A lysine, the last residue of the target chain, marked one edge of the binding site. The target was a nucleotidyltransferase domain-containing protein from Methanospirillum stamsii, possibly a single domain of it, and the binder was a nanobody. All structures and effects on binding described here were computed, not measured, and may be mistaken.

Target sequence: MNAINSFVQEITQKYPDKINNVIIYGSVARGEDTRESDVDLLITGKLDDWRFERELINIAFDIGLENGVYLSVKYLPQDRFAKAGSFSFFRTVSEEGVFVVSK

Starting nanobody: QVQLVESGGGLVQAGGSLRLSCAASGRTLSIGAMGWFRQAPGKEREFVAAITTLGDSTYYADSVKGRFTISRDNAKNTVYLQMNSLKPEDTAVYYCAAARNIKLMRSSVEGADYWGQGTQVTVSS

Computed backbone of the complex, before any changes:
């Protein structure tokens, strides 16, 4: 949880009105994780720019390295996330995910 | 496996104040939001207030807006409900609740994944 908290604090401070959701999914969200499990994160936000995902991935990598965990980041613009409910992956994230940020 | 422990309930005169606390322990990675519901005798359990785990959003029932404030301690998995200007109709058992998604918690009692045992708040006239 420390790595996730640090990541969220950094991205929300750096991009104060650009982040809508931060969602933990995958094995961590299901309670099936081990010490070696990746932490899967879906970020939704207002920017529709591939460079933004790369910036989030870079921040997550640095924080993960400091905390001994791999933060696996995906980014999707909020408008597309809102419309993606019929796709299997995004339905699963919406139903099983832990929304640690939800604007 | 999340445990929620409430404290701070009691008897208070109308117009008074109380502060409720709820500490979460166990697998807190499963918690995206924490909040409060209440149940008066003969009534259904109703939503009072909620806050996301990382503090970006708060929500209140209309009946408590302006009088109650939910907050959290960034260093702990603890939320607080500051209840001011208390009225006899605020008398209820107050339950701490936690959910993976604040929108699920706000929509129904079934949206909460974990519950505390409840703490009695009694407001005398």
């Amino acid at each position: 949880m420390n790595a996730i908290n640090s990541f969220v604090q950094e991205i929300t401070q750096k991009y104060p009105d650009k982040i809508n959701n931060v969602i933990i999914y995958g094995s961590v969200a299901r309670g099936e994780d081990t010490r070696e499990s990746d932490v899967d994160l879906l970020i939704t936000g207002k920017l529709d720019d591939w460079r933004f995902e790369r910036e989030l991935i870079n921040i997550a990598f640095d924080i993960g390295l400091e905390n001994g965990v791999y933060l696996s980041v995906k980014y999707l613009p909020q408008d597309r996330f809102a419309k993606a409910g019929s796709f299997s992956f995004f339905r699963t994230v919406s139903e099983e995910g832990v929304f640690v940020v939800s604007k | 496996q999340v445990q929620l422990v409430e404290s701070g309930g009691g008897l208070v005169q109308a117009g008074g104040s109380l502060r409720l606390s709820c500490a979460a322990s166990g697998r807190t990675l499963s918690i995206g939001a924490m909040g409060w519901f209440r149940q008066a005798p003969g009534k259904e359990r109703e939503f009072v207030a909620a806050i996301t785990t990382l503090g970006d959003s708060t929500y209140y029932a209309d009946s408590v807006k302006g009088r109650f404030t939910i907050s959290r301690d960034n260093a702990k998995n603890t939320v607080y409900l500051q209840m001011n200007s208390l009225k006899p109709e605020d008398t209820a058992v107050y339950y701490c609740a936690a959910a993976r998604n604040i929108k699920l918690m706000r929509s129904s009692v079934e949206g909460a994944d974990y519950w505390g045992q409840g703490t009695q708040v009694t407001v005398s006239s």

Residues were numbered sequentially along each chain, not by an antibody scheme. The site comprised a largely hydrophobic strand from Val98 to Ser102, the terminal Lys103, the N-terminal helix, and patches around Val28 and Glu96. Each candidate was made from the best design so far, called the template, and compared with it. All edits were in the nanobody's binding loops, CDR1 to CDR3.

## Candidate 1: L29M+L54F

L29M+L54F was predicted to destabilize the complex severely. In the template, Leu29 of CDR1 rested against the target's Met1 and Val28, while Leu54 of CDR2 lay on its Val8, Val100 and Val101. Both replacements were hydrophobic, yet the candidate had no reliable binding pose. Shape may therefore have mattered as well as hydrophobicity, although neither edit could be blamed individually.

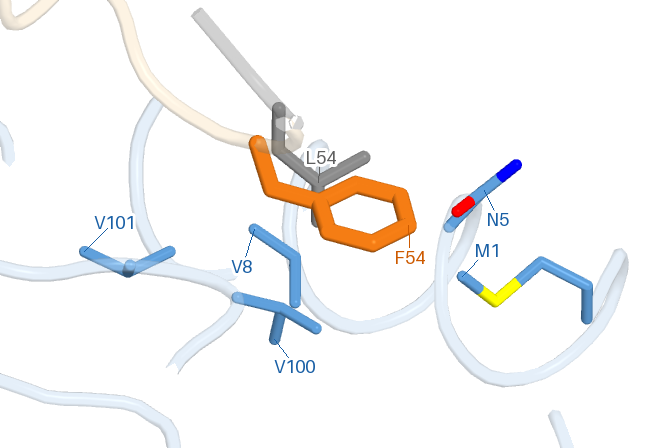
L54F is overlaid on the template's pose near target Val8, Val100 and Val101, with the old side chain in gray, the new one in orange and target residues in blue. The close-ups each come from a single predicted structure, whose polar contacts are dashed; the text follows the consensus of the predictions, so the two can differ.

## Candidate 2: S30N+R100S

A large destabilization was also predicted for S30N+R100S. The binder's Ser30 had only grazed target Val98, but Arg100 in CDR3 had lain against the target's Glu96 and Val98 and formed a main-chain hydrogen bond with its Phe99. Serine could in principle keep that bond, but was too short to cover the same surface. Lost packing was thus a plausible cause, though the candidate's placement was too uncertain to show it.

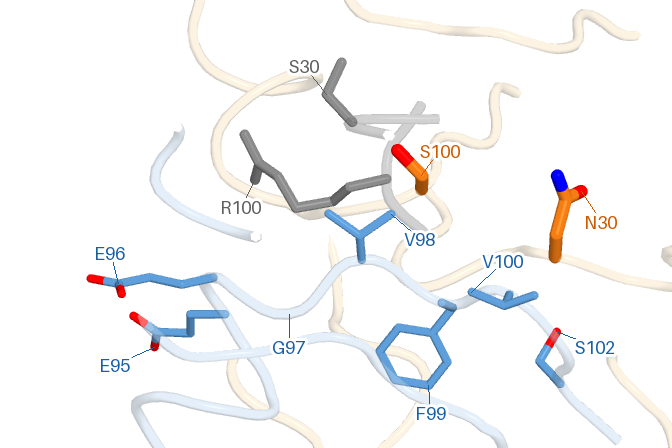
R100S and S30N are shown with target Glu96, Val98 and Phe99.

## Candidate 3: D56H

On its own, D56H was predicted to make the complex much less stable. Asp56 in CDR2 had touched the target's Val101 and Lys103 and hydrogen-bonded to the backbone of its Ser102. With histidine, no dependable pose emerged. Exchanging a small acid for a larger, mostly neutral ring probably suited the positively charged lysine poorly.

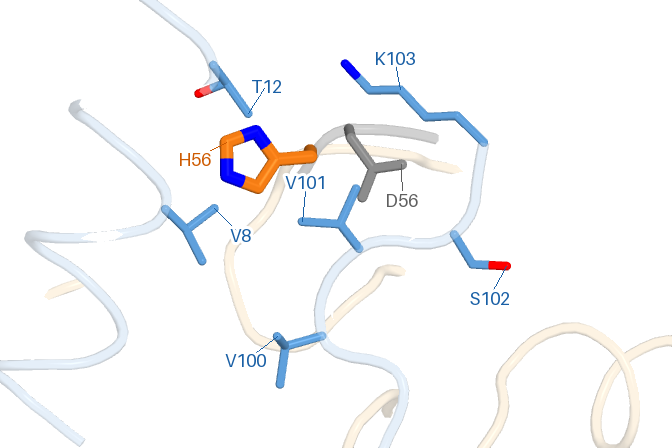
D56H is shown beside target Val101, Ser102 and Lys103.

## Candidate 4: L29Y+R100F

The aromatic pair L29Y+R100F was predicted to be strongly destabilizing. It replaced the binder's leucine on target Met1 and Val28, and its arginine on target Glu96 and Val98, with rigid rings. The candidate could not be placed with confidence. Either ring may have fitted badly, and phenylalanine also removed a positive charge from an acidic neighborhood. The starting design remained the template.

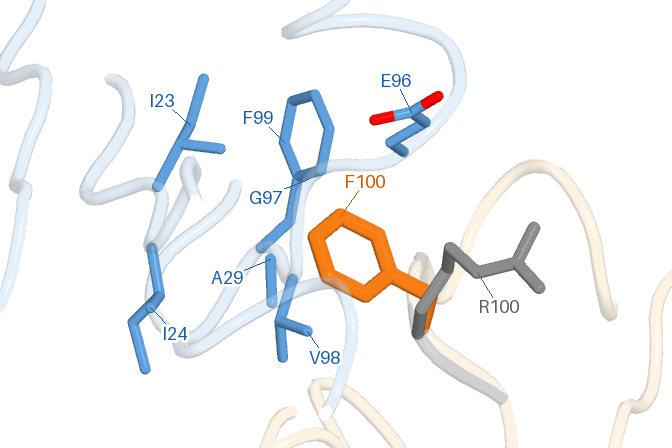
R100F is overlaid on the template's pose near target Glu96, Val98 and Phe99.

## Candidate 5: S57D+R100K

S57D+R100K was predicted to stabilize the complex substantially. In CDR2, Asp57 kept the hydrogen bond that serine had made to the backbone of target Ser102, packed against that residue, and added a salt bridge to target Lys103. In CDR3, Lys100 preserved the contact with target Val98 and the main-chain bond to Phe99. It also hydrogen-bonded to the backbone of the target's Ala29 and Glu96, an arrangement well suited to lysine, whose compact charged tip can donate to carbonyl oxygens.

The rest of CDR2 adjusted. Leu54 reached the target's Ile4 and Asn5, the backbone of Gly55 bonded to target Lys103, and Asp56 gave up its contacts. The gain could not be divided between the two edits, and both were carried into the new template.

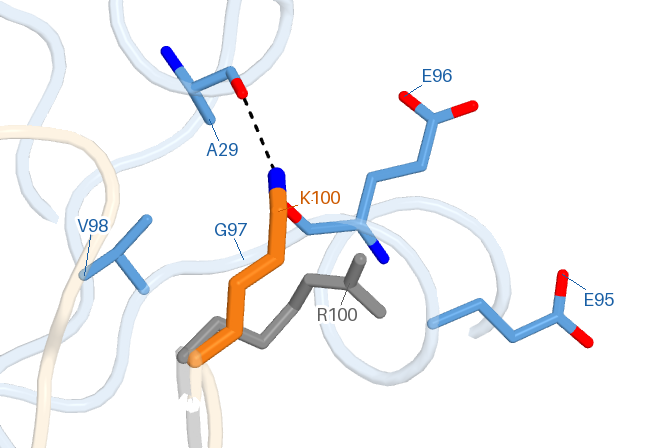
R100K is shown with target Ala29, Glu96 and Val98.

## Candidate 6: D57M+K100R

With D57M+K100R, predicted stability fell sharply. Methionine could not reproduce the salt bridge from the binder's Asp57 to target Lys103. Arginine kept the charge at binder position 100, but its broad, flat tip may not have matched lysine's bonds to the backbone of target Ala29 and Glu96. No credible pose was obtained. Since the starting design had accommodated arginine, its return alone seemed unlikely to explain that.

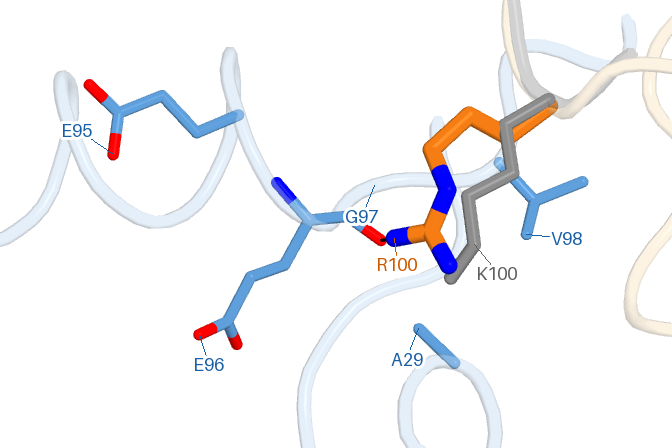
K100R is shown with target Ala29, Glu96 and Val98.

## Candidate 7: L54K+I102E

Introducing two charges through L54K+I102E was predicted to destabilize the complex greatly. The binder's Leu54 had been seated among target Ile4, Asn5, Val8 and Val100, whereas Ile102 in CDR3 had merely brushed target Ser102. The candidate's binding mode was unresolved. Placing lysine on a mostly nonpolar patch was the more obvious liability, since burying an unpaired charge is costly, but the glutamate may have contributed.

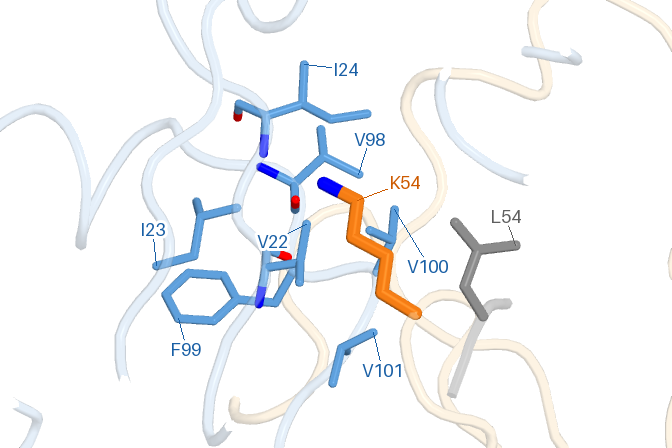
L54K is overlaid on the template's pose, with target Ile24, Val100 and Val101 among the residues drawn.

## Candidate 8: L54I+D57R

L54I+D57R likewise led to a large predicted destabilization. Arginine at binder position 57 replaced the salt-bridge partner of target Lys103 with a like charge, which probably repelled it. Isoleucine kept position 54 hydrophobic but moved its branch closer to the backbone, possibly altering the fit against target Val8 and Val100. No trustworthy pose was available to check either inference.

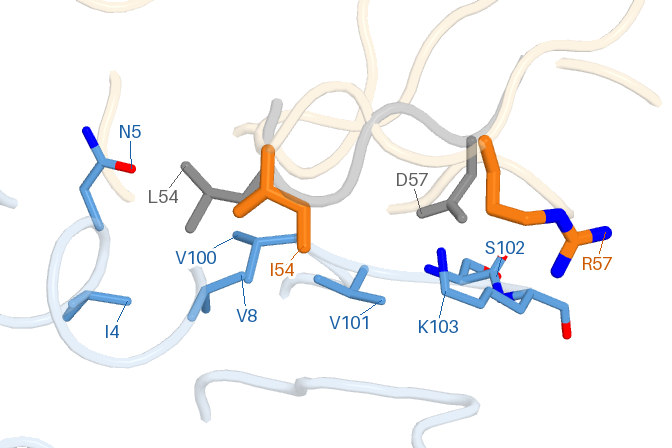
L54I and D57R are overlaid on the template's pose near target Val8, Val100, Ser102 and Lys103.

## Candidate 9: L54W

The single edit L54W was predicted to destabilize the complex markedly. The binder's Trp54 retained leucine's contacts with target Ile4, Asn5, Val8 and Val100, reached Met1, and hydrogen-bonded to Asn5. The neighboring Gly55 lost its bond to target Lys103, but the contacts offered little explanation for so large a decline. The bulky indole may have strained the loop's fit; touching more of the target did not ensure a better design.

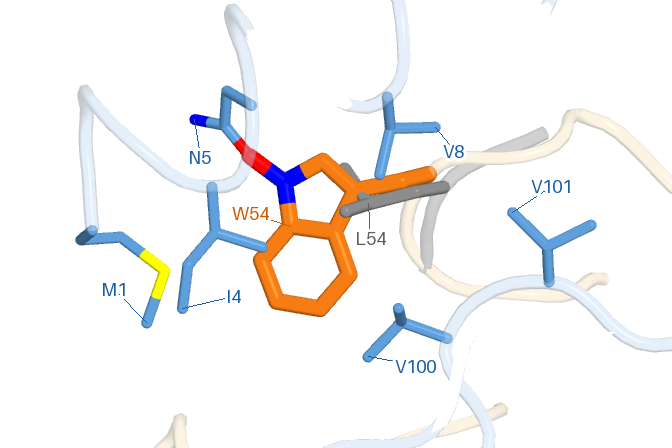
L54W is shown with target Met1, Ile4, Asn5, Val8 and Val100.

## Candidate 10: S30D+N101Y

The prediction for S30D+N101Y was a far less stable complex. In the template, the binder's Ser30 had been in marginal contact with target Val98, and Asn101 of CDR3 had rested on target Phe99. Tyrosine might have stacked on that ring, but no convincing pose was found. Its bulk, or the new acid near a valine, could have been responsible.

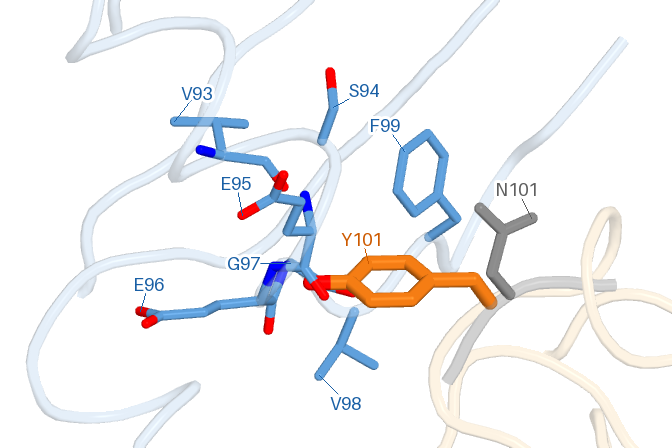
N101Y is overlaid on the template's pose near target Gly97, Val98 and Phe99.

## Candidate 11: L54M

L54M was predicted to stabilize the complex. The binder's Met54 kept leucine's packing on target Ile4, Asn5, Val8 and Val100, along with the main-chain bond to Val100. It additionally touched target Met1 and formed a hydrogen bond from its backbone to target Gln9. The binder's Gly55 exchanged its bond to target Lys103 for a main-chain bond with target Val100.

An unbranched, flexible side chain may have filled the space between helix and strand while letting the loop backbone settle. Reaching Met1 was evidently not sufficient, since tryptophan had done so too. This candidate became the template.

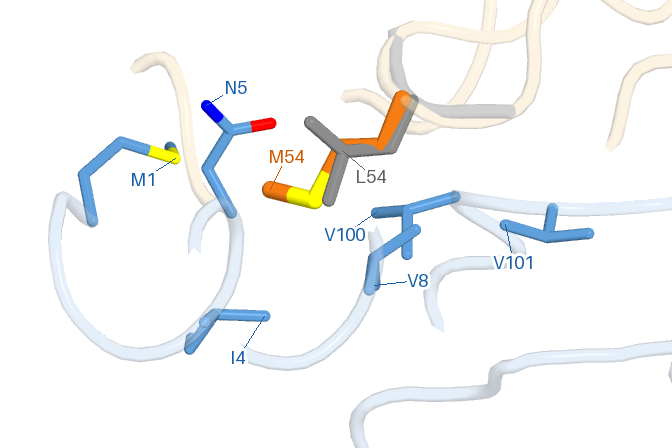
L54M is shown with target Met1, Ile4, Asn5, Val8 and Val100.

## Candidate 12: D57Q

A steep drop in predicted stability followed D57Q. The binder's Gln57 still touched target Lys103, but lacked both the salt bridge and the hydrogen bond to the backbone of target Ser102. Nearby, the binder's Thr52 lost its packing along target Val100 to Ser102. New contacts, including binder Thr53 with target Val100 and binder Met54 with target Val101, did not compensate. This isolated edit suggested that aspartate's charge and short reach anchored CDR2 at the end of the strand.

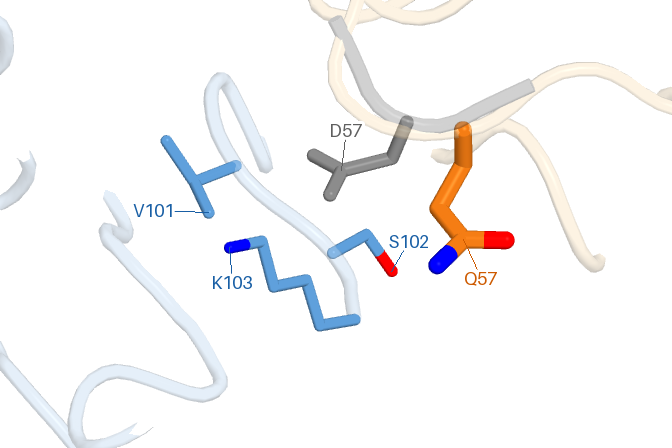
D57Q is shown with target Val101, Ser102 and Lys103.

## Candidate 13: I31F+Y59M

I31F+Y59M was predicted to have a strongly destabilizing effect. Ile31 in CDR1 had only skimmed the target's Val98 and Val100, while Tyr59 in CDR2 had hydrogen-bonded to the backbone of target Ser102. Methionine had no hydroxyl to supply that bond, and phenylalanine may have crowded the strand. The pose was too uncertain to distinguish these possibilities.

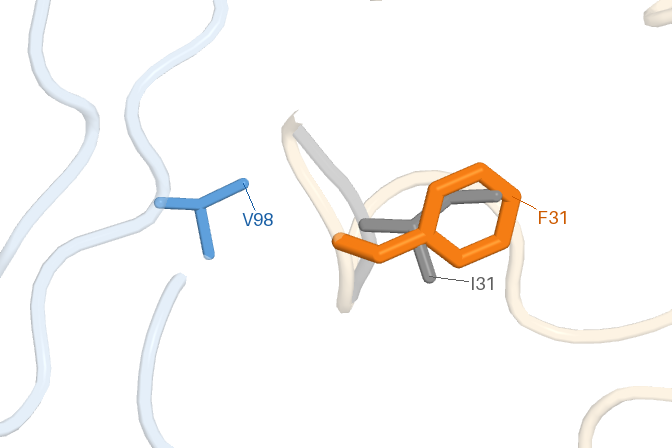
I31F is overlaid on the template's pose near target Val98.

## Candidate 14: M54I

M54I was predicted to destabilize the complex, though less drastically. The binder's Ile54 packed on the same target residues as methionine and kept the main-chain bond with target Val100. However, the bond to target Gln9 disappeared, as did the contact between binder Thr52 and target Ser102. Branching next to the backbone may have shifted the loop enough to lose both.

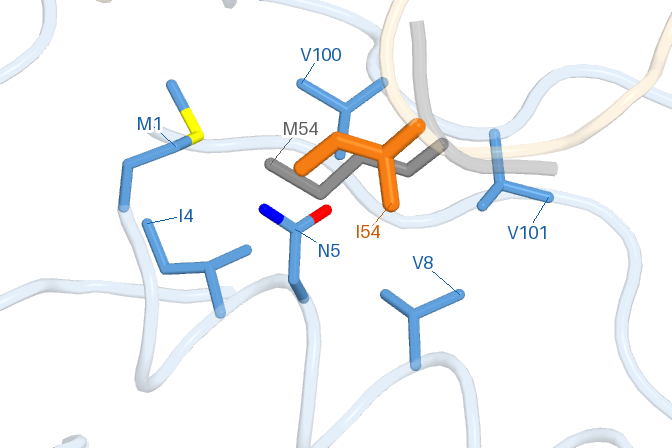
M54I is shown with target Met1, Ile4, Asn5, Val8 and Val100.

## Candidate 15: T28R+L104R

Together, T28R+L104R were predicted to stabilize the complex. In CDR3, Leu104 had made no persistent contact, whereas Arg104 reached the backbone of target Ser94 and hydrogen-bonded to it. In CDR1, Thr28 had lightly touched target Met1, and Arg28 found no lasting partner. The new bond was the visible gain, and positive charge may also have suited the target's nearby Glu95 and Glu96, but neither edit was tested alone. Both were retained in the template.

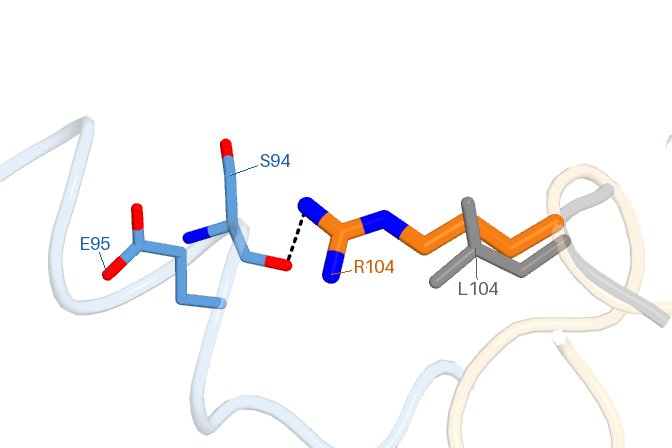
L104R is shown with target Ser94 and Glu95.

## Candidate 16: R27G+I31L

R27G+I31L was predicted to destabilize the complex considerably. Arg27 in CDR1 had formed a salt bridge with target Asp33 and a hydrogen bond to the backbone of target Val28; glycine made no sustained contact. The binder's Leu31 grazed target Val98 and Val100 much as isoleucine had. Losing the arginine was therefore the likelier cause, although it was not isolated.

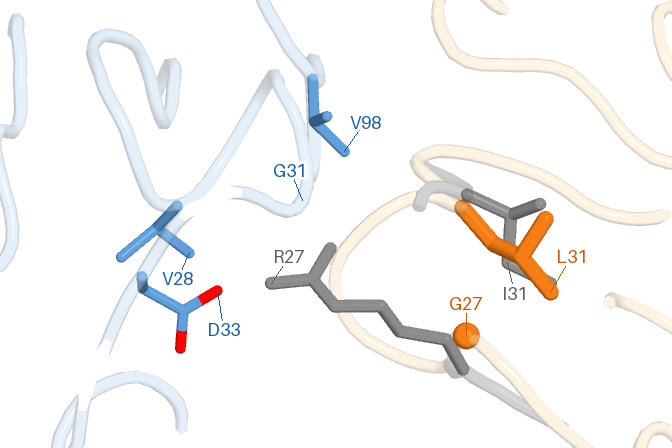
R27G and I31L are shown with target Val28, Asp33 and Val98.

## Overall design and target preferences

Candidate 15 was the best design, carrying T28R+L54M+S57D+R100K+L104R. Its interface was modelled with confidence, and the complex was predicted to be far more stable than the starting one.

Final nanobody: QVQLVESGGGLVQAGGSLRLSCAASGRRLSIGAMGWFRQAPGKEREFVAAITTMGDDTYYADSVKGRFTISRDNAKNTVYLQMNSLKPEDTAVYYCAAAKNIKRMRSSVEGADYWGQGTQVTVSS

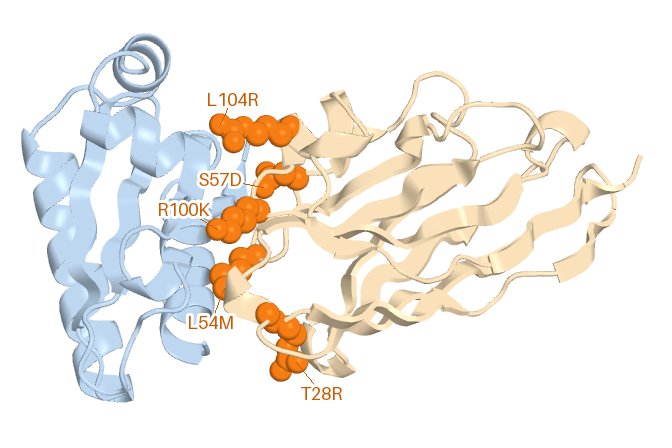
The final complex is shown with the target in pale blue, the binder in pale orange and the side chains that differ from the start as orange spheres.

The predictions favored a binder that gripped the target's Val98 to Ser102 strand through packing and backbone hydrogen bonds, with charged residues around it. Single edits gave the clearest evidence, in CDR2. Position 54 called for a flexible hydrophobic side chain between the target's N-terminal helix and Val100, with methionine preferred to leucine, isoleucine or tryptophan. Position 57 called for a short acid that paired with target Lys103 and bonded to the backbone of target Ser102.

Paired edits gave less direct support for binder Lys100 at the backbone of target Ala29 and Glu96, binder Arg27 at target Asp33, binder Tyr59 at target Ser102, and binder Arg104 at target Ser94. The binder's Leu29, Thr52 and Asn101 supplied further packing. The predictions argued against removing the acid at binder position 57, placing histidine at 56, or putting a bulky ring at 54. More tentatively, they disfavored a charge at 54, the loss of Arg27, and new aromatic side chains at 29, 31, 100 or 101.